The target is a ketosteroid isomerase homolog from Alphaproteobacteria, possibly one domain of a larger protein: MSDIAELEAAENARCNALMNNDVDGLAAMLADDLAHVHLNGNVDGKDAYLAGVRDRFRFLSVRRDNLQIRVIGDTAVMIGDLIQQTRTLETNTDFDIKAVTTQVWARQNGKWTLNTCHNALPA

The starting binder is a nanobody: EVQLVESGGGLVQAGDSLRLSCTASGRTVDYFIIAWFRQAPGKEREFVSVIIPFLGRTDYADSVRGRFSISADSAKNTVYLQMNSLKPEDTAVYYCAVNPTITGGDRSRPDFYDHWGQGTQVTVSS

The two are predicted to dock like this:
């Protein structure tokens, strides 16, 4: 399987883990030093991000469109659209997001893990 | 389905203040892009202000910056437009409008918004 095909499969698995609330499966896909930059500019590490997935949100749909993937040795940069419907558990309310999301993946021990995820509003 | 009700319009004198309200039903305003537009007689609707409560972001048309402020009250599911130092040129029907998706785009354009209130008249006499 090519690096591009592996990275597409890894991102698809990550989206499915979110939609299934599979926190343990998601954790296995994330680097220990993950940085997740939210749309509002807050930055979570791995534990804080996973706590949010476990305790604060449900991900009703997560889709990536128009992914562009550049592989540079054991590093990959993936950029594309994020279309997401999310539920807050505190208020049981839904909201929709359309963003542009940049991700940096790193190959460690033959496995791609997500190191950085940065969300921005499109222009 | 989102329904919007504006209130707070009226007749005031130049220099006075007035607060407009836009109350939403159904879904919380916290996750909307909410804007005020205004339309003077014989003119096209023009952008006044926008708030995205989820992101803590606000913006204003240059003609009102420094005089108007937009805010949201989650408990009342209401967005406010505080209008200070009113001028006769501010006379218009004021509309609130919503895009229920957090997204990019030109928020100053009326066609960015899916839902509109009925409008409330503001008249500023000299």
């Amino acid at each position: 399987m090519s690096d591009i095909a592996e990275l597409e499969a890894a991102e698809n698995a990550r989206c499915n883990a979110l939609m299934n609330n599979d926190v343990d499966g998601l954790a296995a896909m994330l680097a220990d030093d993950l940085a997740h930059v939210h749309l509002n500019g807050n930055v979570d590490g791995k534990d804080a991000y996973l706590a949010g997935v476990r305790d604060r949100f449900r991900f009703l749909s997560v889709r990536r469109d128009n992914l562009q993937i550049r592989v540079i040795g054991d590093t990959a940069v993936m950029i594309g659209d994020l279309i997401q419907q999310t539920r807050t558990l505190e208020t049981n309310t839904d909201f929709d997001i359309k963003a542009v999301t940049t991700q940096v993946w790193a190959r460690q021990n033959g496995k791609w893990t997500l190191n950085t995820c940065h969300n921005a509003l499109p222009a | 389905e989102v329904q919007l009700v504006e209130s707070g319009g009226g007749l005031v004198q130049a220099g006075d203040s007035l607060r407009l309200s836009c109350t939403a039903s159904g879904r919380t305003v916290d996750y909307f892009i909410i804007a005020w537009f205004r339309q003077a007689p014989g003119k096209e609707r023009e952008f006044v202000s926008v708030i995205i409560p989820f992101l803590g972001r606000t913006d204003y048309a240059d003609s009102v910056r420094g005089r108007f402020s937009i805010s949201a009250d989650s408990a009342k599911n209401t967005v406010y437009l505080q209008m200070n130092s009113l001028k006769p040129e501010d006379t218009a029907v004021y509309y609130c409008a919503v895009n229920p998706t957090i997204t990019g785009g030109d928020r100053s354009r009326p066609d960015f918004y899916d839902h509109w209130g009925q409008g409330t008249q503001v008249t500023v006499s000299s």

The nanobody sits against a strand of the target, pairing its CDR3 backbone with target D96 and K98. CDR1 rests on target T88, T93 and F95, while CDR2 reaches the target's loop residues L39, N40 and L121.

All structures and outcomes here are model predictions, and none comes from an experiment. Numbering runs sequentially along each chain, without an antibody scheme. Replacements are always in the nanobody, and each round is compared with the parent sequence, the best design so far.

## Round 1: Y31R, R107G

Y31 in CDR1 packs against target T88 and F95, while R107 in CDR3 grazes target L121. Replacing both is predicted to destabilize the complex greatly, leaving no reliable pose. Arginine may be a poor partner for the nonpolar ring of target F95, though glycine could also loosen CDR3.

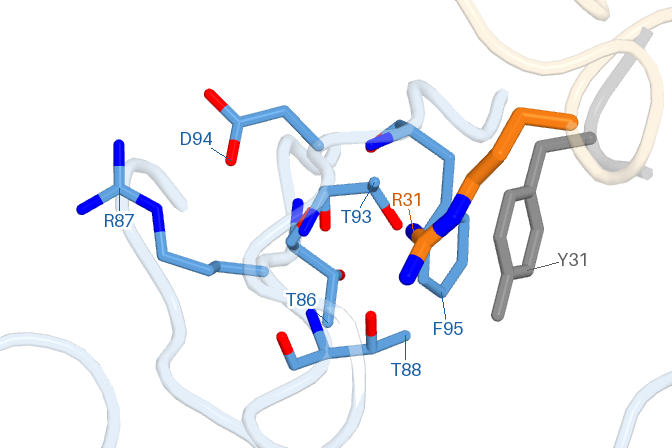
Y31R (old side chain gray, new orange) overlaid on the parent's pose near target T88, T93 and F95 (blue). Throughout, dashed lines are the polar contacts of just the one model drawn; the description keeps to bonds found in a majority of the models.

## Round 2: T103S, G104A, G105L

These CDR3 residues lightly touch the target's K98 and L121–A123 region. A large destabilization is predicted, and the binder cannot be placed with confidence. Glycine permits backbone angles that other residues resist, so losing two may distort the loop.

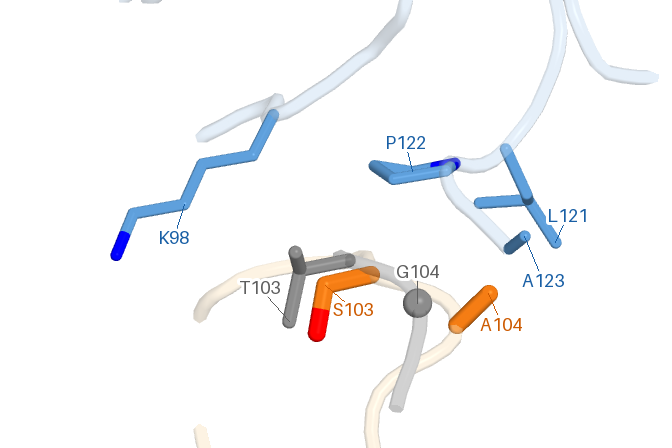
G104A and T103S beside target K98, L121, P122 and A123.

## Round 3: L55N, R57W

In CDR2, L55 packs against target L39, N40 and L121, and R57 brushes target L39. The pair is predicted to destabilize the complex sharply, with no dependable pose. Polar asparagine probably suits two target leucines poorly, although tryptophan's bulk could also be responsible.

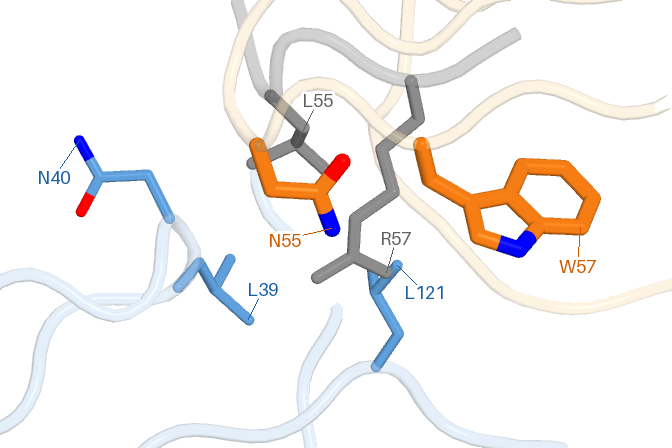
L55N and R57W near target L39, N40 and L121.

## Round 4: Y31K, T101S

Y31 lies on target T88 and F95, and T101 in CDR3 on target D96 and K98. The variant is predicted to be far less stable, and its position is uncertain. Both replacements remove packing surface, a ring and a methyl group, which may contribute.

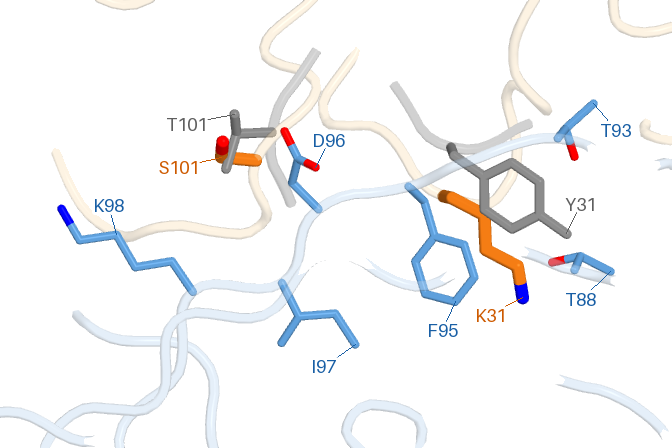
Y31K and T101S with target T88, F95, D96 and K98.

## Round 5: T28L, Y31M, I102V

T28 contacts target T93, Y31 contacts target T88 and F95, and I102 makes the backbone hydrogen bonds to target D96 and K98. Together the replacements are predicted to destabilize the complex severely. No convincing pose emerges, and since valine can make the same backbone bonds, the contacts offer no clear cause.

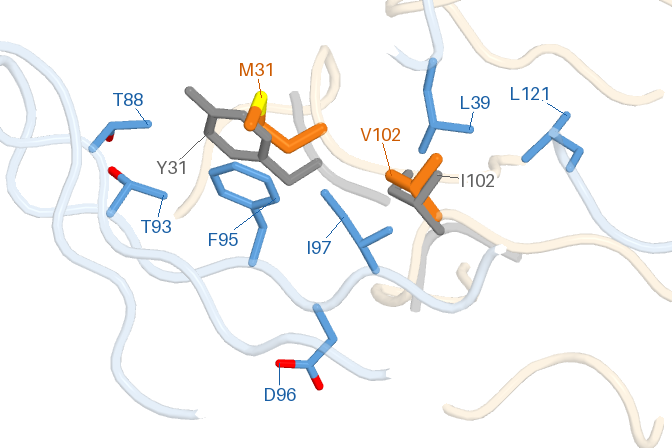
I102V and Y31M near target T88, F95, I97 and L121.

## Round 6: T101S, R107K

T101 packs against target D96 and K98, while R107 only skims target L121. Both replacements are conservative. The prediction is a much less stable complex without a settled pose. T101S also appears in round 4, suggesting that threonine's branch helps hold an extended backbone, but neither round isolates it.

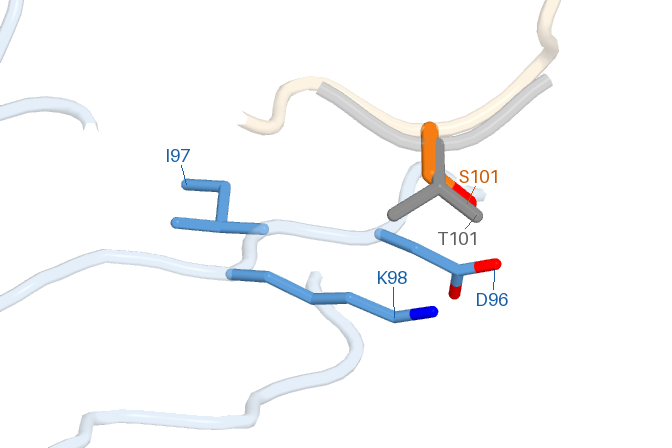
T101S beside target D96, I97 and K98.

## Round 7: T28S, Y31G

T28 rests on target T93, and Y31 on target T88 and F95. Shrinking both is predicted to stabilize the complex greatly, and this becomes the parent sequence.

S28 and G31 keep only faint contact with target T93 and F95, respectively, but binder R27 gains a salt bridge to target D96. The smaller residues may let CDR1 shift enough to pair these charges. Neither replacement can be credited alone, though tyrosine at 31 is evidently dispensable in this setting.

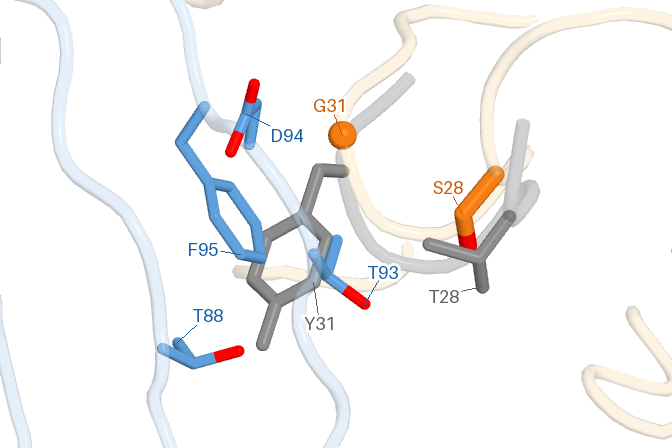
Y31G and T28S near target T88, T93, D94 and F95.

## Round 8: R27S, G31K

R27 forms the salt bridge to target D96, and G31 just reaches target F95. This variant is predicted to destabilize the complex heavily and has no reliable pose. Serine cannot supply the ion pair, a plausible cause, though lysine at 31 may also interfere.

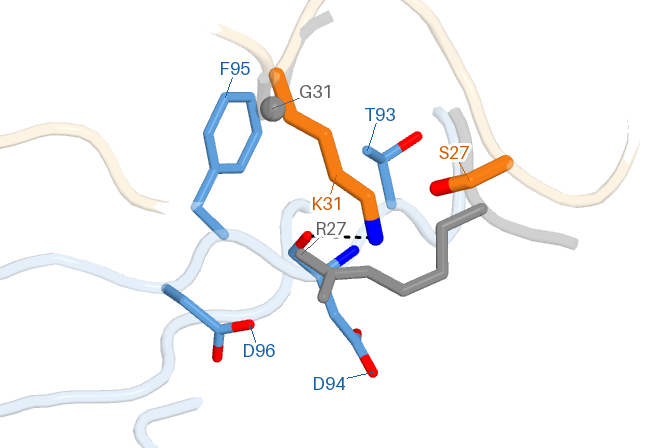
G31K and R27S facing target T93, D94, F95 and D96.

## Round 9: G31L, F54W, T103V

G31 grazes target F95, F54 in CDR2 packs against it, and T103 brushes target K98, L121 and P122. Predicted stability falls steeply, and the binder's placement becomes uncertain. Enlarging two side chains around the same target ring may crowd it.

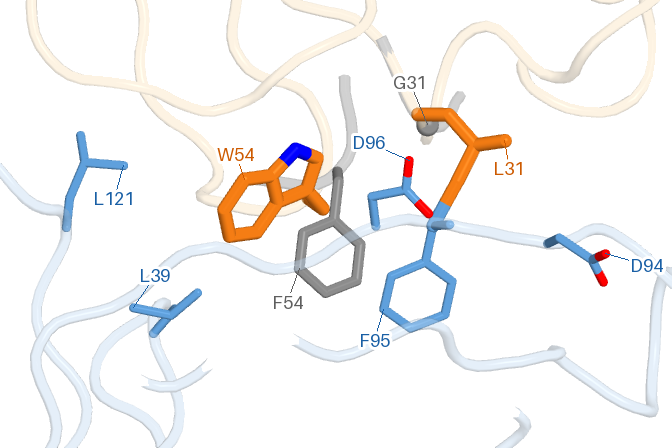
F54W and G31L around target L39, F95 and L121.

## Round 10: I102V, T103S

I102 pairs with the target backbone at D96 and K98 and now also packs against target I97. T103 lightly touches target K98, L121 and P122. Trimming one carbon from each is predicted to destabilize the complex substantially, with no trustworthy pose. Reduced packing around the paired backbones is one possible explanation.

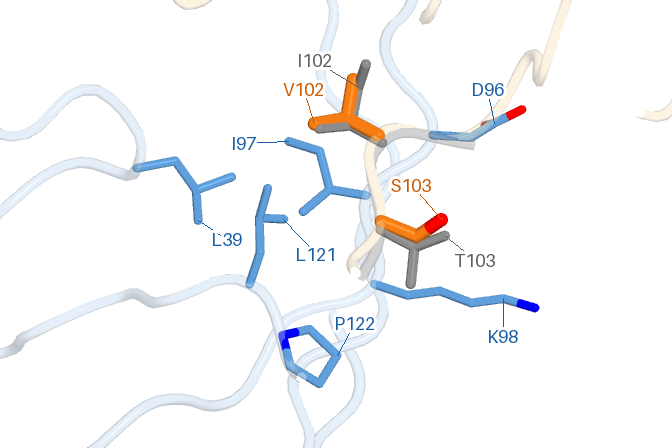
I102V and T103S near target I97, K98, L121 and P122.

## Round 11: S28T, G31E, P100Y

S28, G31 and P100 make glancing contact with target T93, F95 and D96, respectively. The model predicts a large destabilization and finds no confident placement. Glutamate may be repelled by target D94 and D96, and removing proline could change the shape of CDR3.

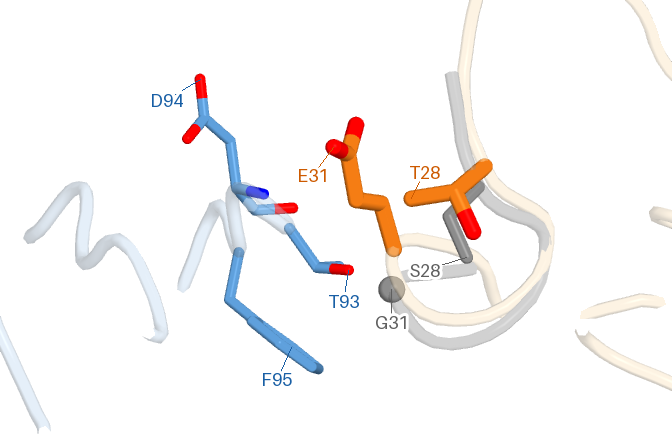
G31E and S28T overlaid on the parent's pose beside target T93, D94 and F95.

## Round 12: P100D, T101Y

P100 skims target D96, while T101 packs against target D96, I97 and K98. The replacements are predicted to destabilize the complex considerably.

D100 and Y101 keep the same partners, and binder T103 even gains a hydrogen bond to the backbone of target K98. These contacts do not explain the loss, although repulsion between D100 and target D96 might.

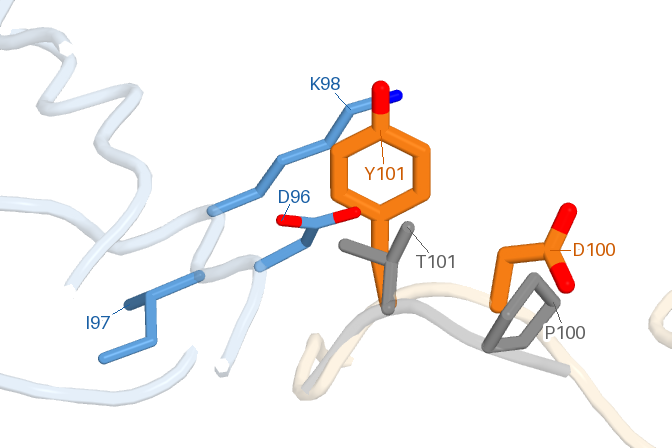
T101Y and P100D along target D96, I97 and K98.

## Round 13: G31Y, F54Y, T103Q

G31 brushes target F95, F54 packs against it, and T103 grazes target K98, L121 and P122. The combination is predicted to stabilize the complex and becomes the parent sequence.

Y31 packs against target T88, T93 and F95, Y54 against target L39, N40 and F95, and Q103 against target K98. Binder R27 moves its salt bridge from target D96 to D94, S28 gains a backbone hydrogen bond to target T93, and L55 loses its packing on target L121. Broader aromatic coverage around target F95 probably helps, though no replacement is isolated. Tyrosine returns to 31 with different neighbors, so its value likely depends on context.

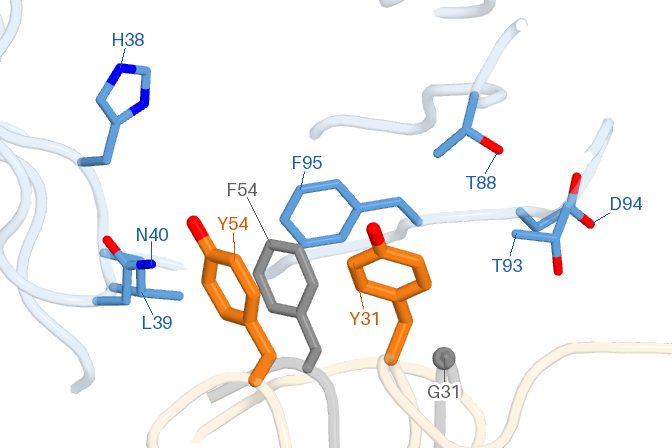
F54Y and G31Y among target L39, N40, T88, T93 and F95.

## Round 14: Y54L, G104R, R107L

Y54 spans target L39, N40 and F95. G104 lightly touches target K98 and L121–A123, and R107 grazes target L121. The complex is predicted to be strongly destabilized, with no clear pose. Leucine may cover less than the ring does, and arginine may not fit the glycine's position.

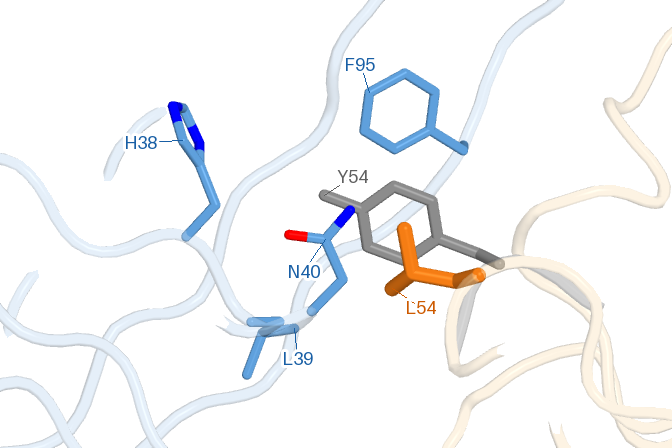
Y54L near target H38, L39, N40 and F95.

## Round 15: P100R, T101K, I102R

P100 brushes target D96, T101 packs against target D96 and I97, and I102 supplies the backbone pairing. Making all three positive is predicted to destabilize the complex drastically, leaving the pose unresolved. Repulsion from target K98 and lost strand-favoring side chains may outweigh any attraction to target D96.

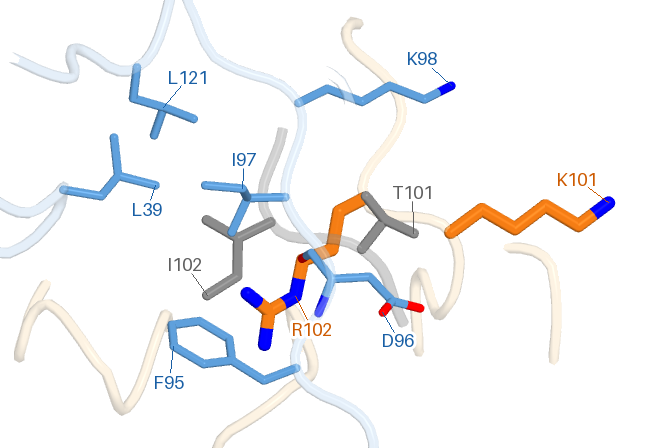
I102R and T101K overlaid on the parent's pose along target D96, I97 and K98.

## Round 16: Y54I, Q103T

Y54 contacts target L39, N40 and F95, and Q103 lies against target K98. A major destabilization is predicted, without a credible pose. Threonine at 103 is tolerated in earlier parents, so suspicion falls more on losing the ring at 54.

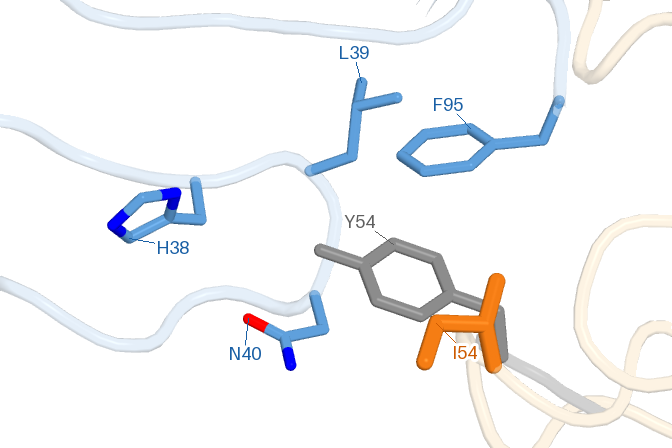
Y54I beside target H38, L39, N40 and F95.

## What this target wants from a binder

The best design overall comes from round 13 and differs from the start by T28S, F54Y and T103Q: EVQLVESGGGLVQAGDSLRLSCTASGRSVDYFIIAWFRQAPGKEREFVSVIIPYLGRTDYADSVRGRFSISADSAKNTVYLQMNSLKPEDTAVYYCAVNPTIQGGDRSRPDFYDHWGQGTQVTVSS

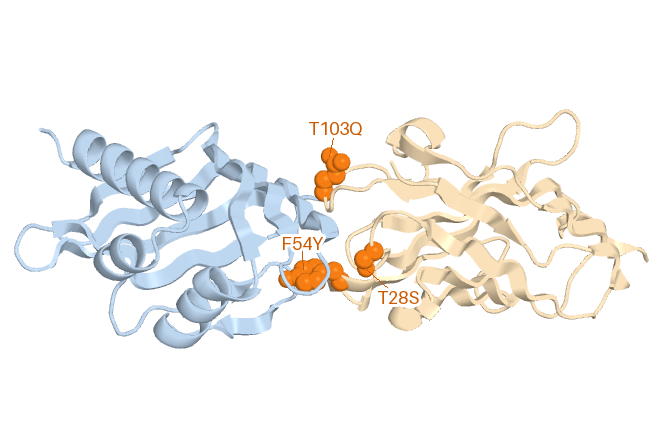
The final complex, with the target pale blue, the binder pale orange and changed side chains as orange spheres.

This design is predicted to form a much more stable complex than the start, with moderate confidence in its interface. Because replacements always come in groups, preferences at single positions remain inferences.

In CDR3, the predictions favor backbone pairing between I102 and target D96 and K98, flanked by branched T101 and by Q103, which packs against target K98. In CDR1 they favor positively charged R27 within reach of target D94 or D96, and small, polar S28 beside target T93. Around target F95 they favor tyrosines at 31 and 54, with glycine a context-dependent alternative at 31. Nonpolar L55 completes the contact with target L39 and N40.

The predictions disfavor variants with a charge at 31, an aliphatic residue or tryptophan at 54, a trimmed or charged residue at 101 or 102, or replacements of P100 and the glycines at 104 and 105.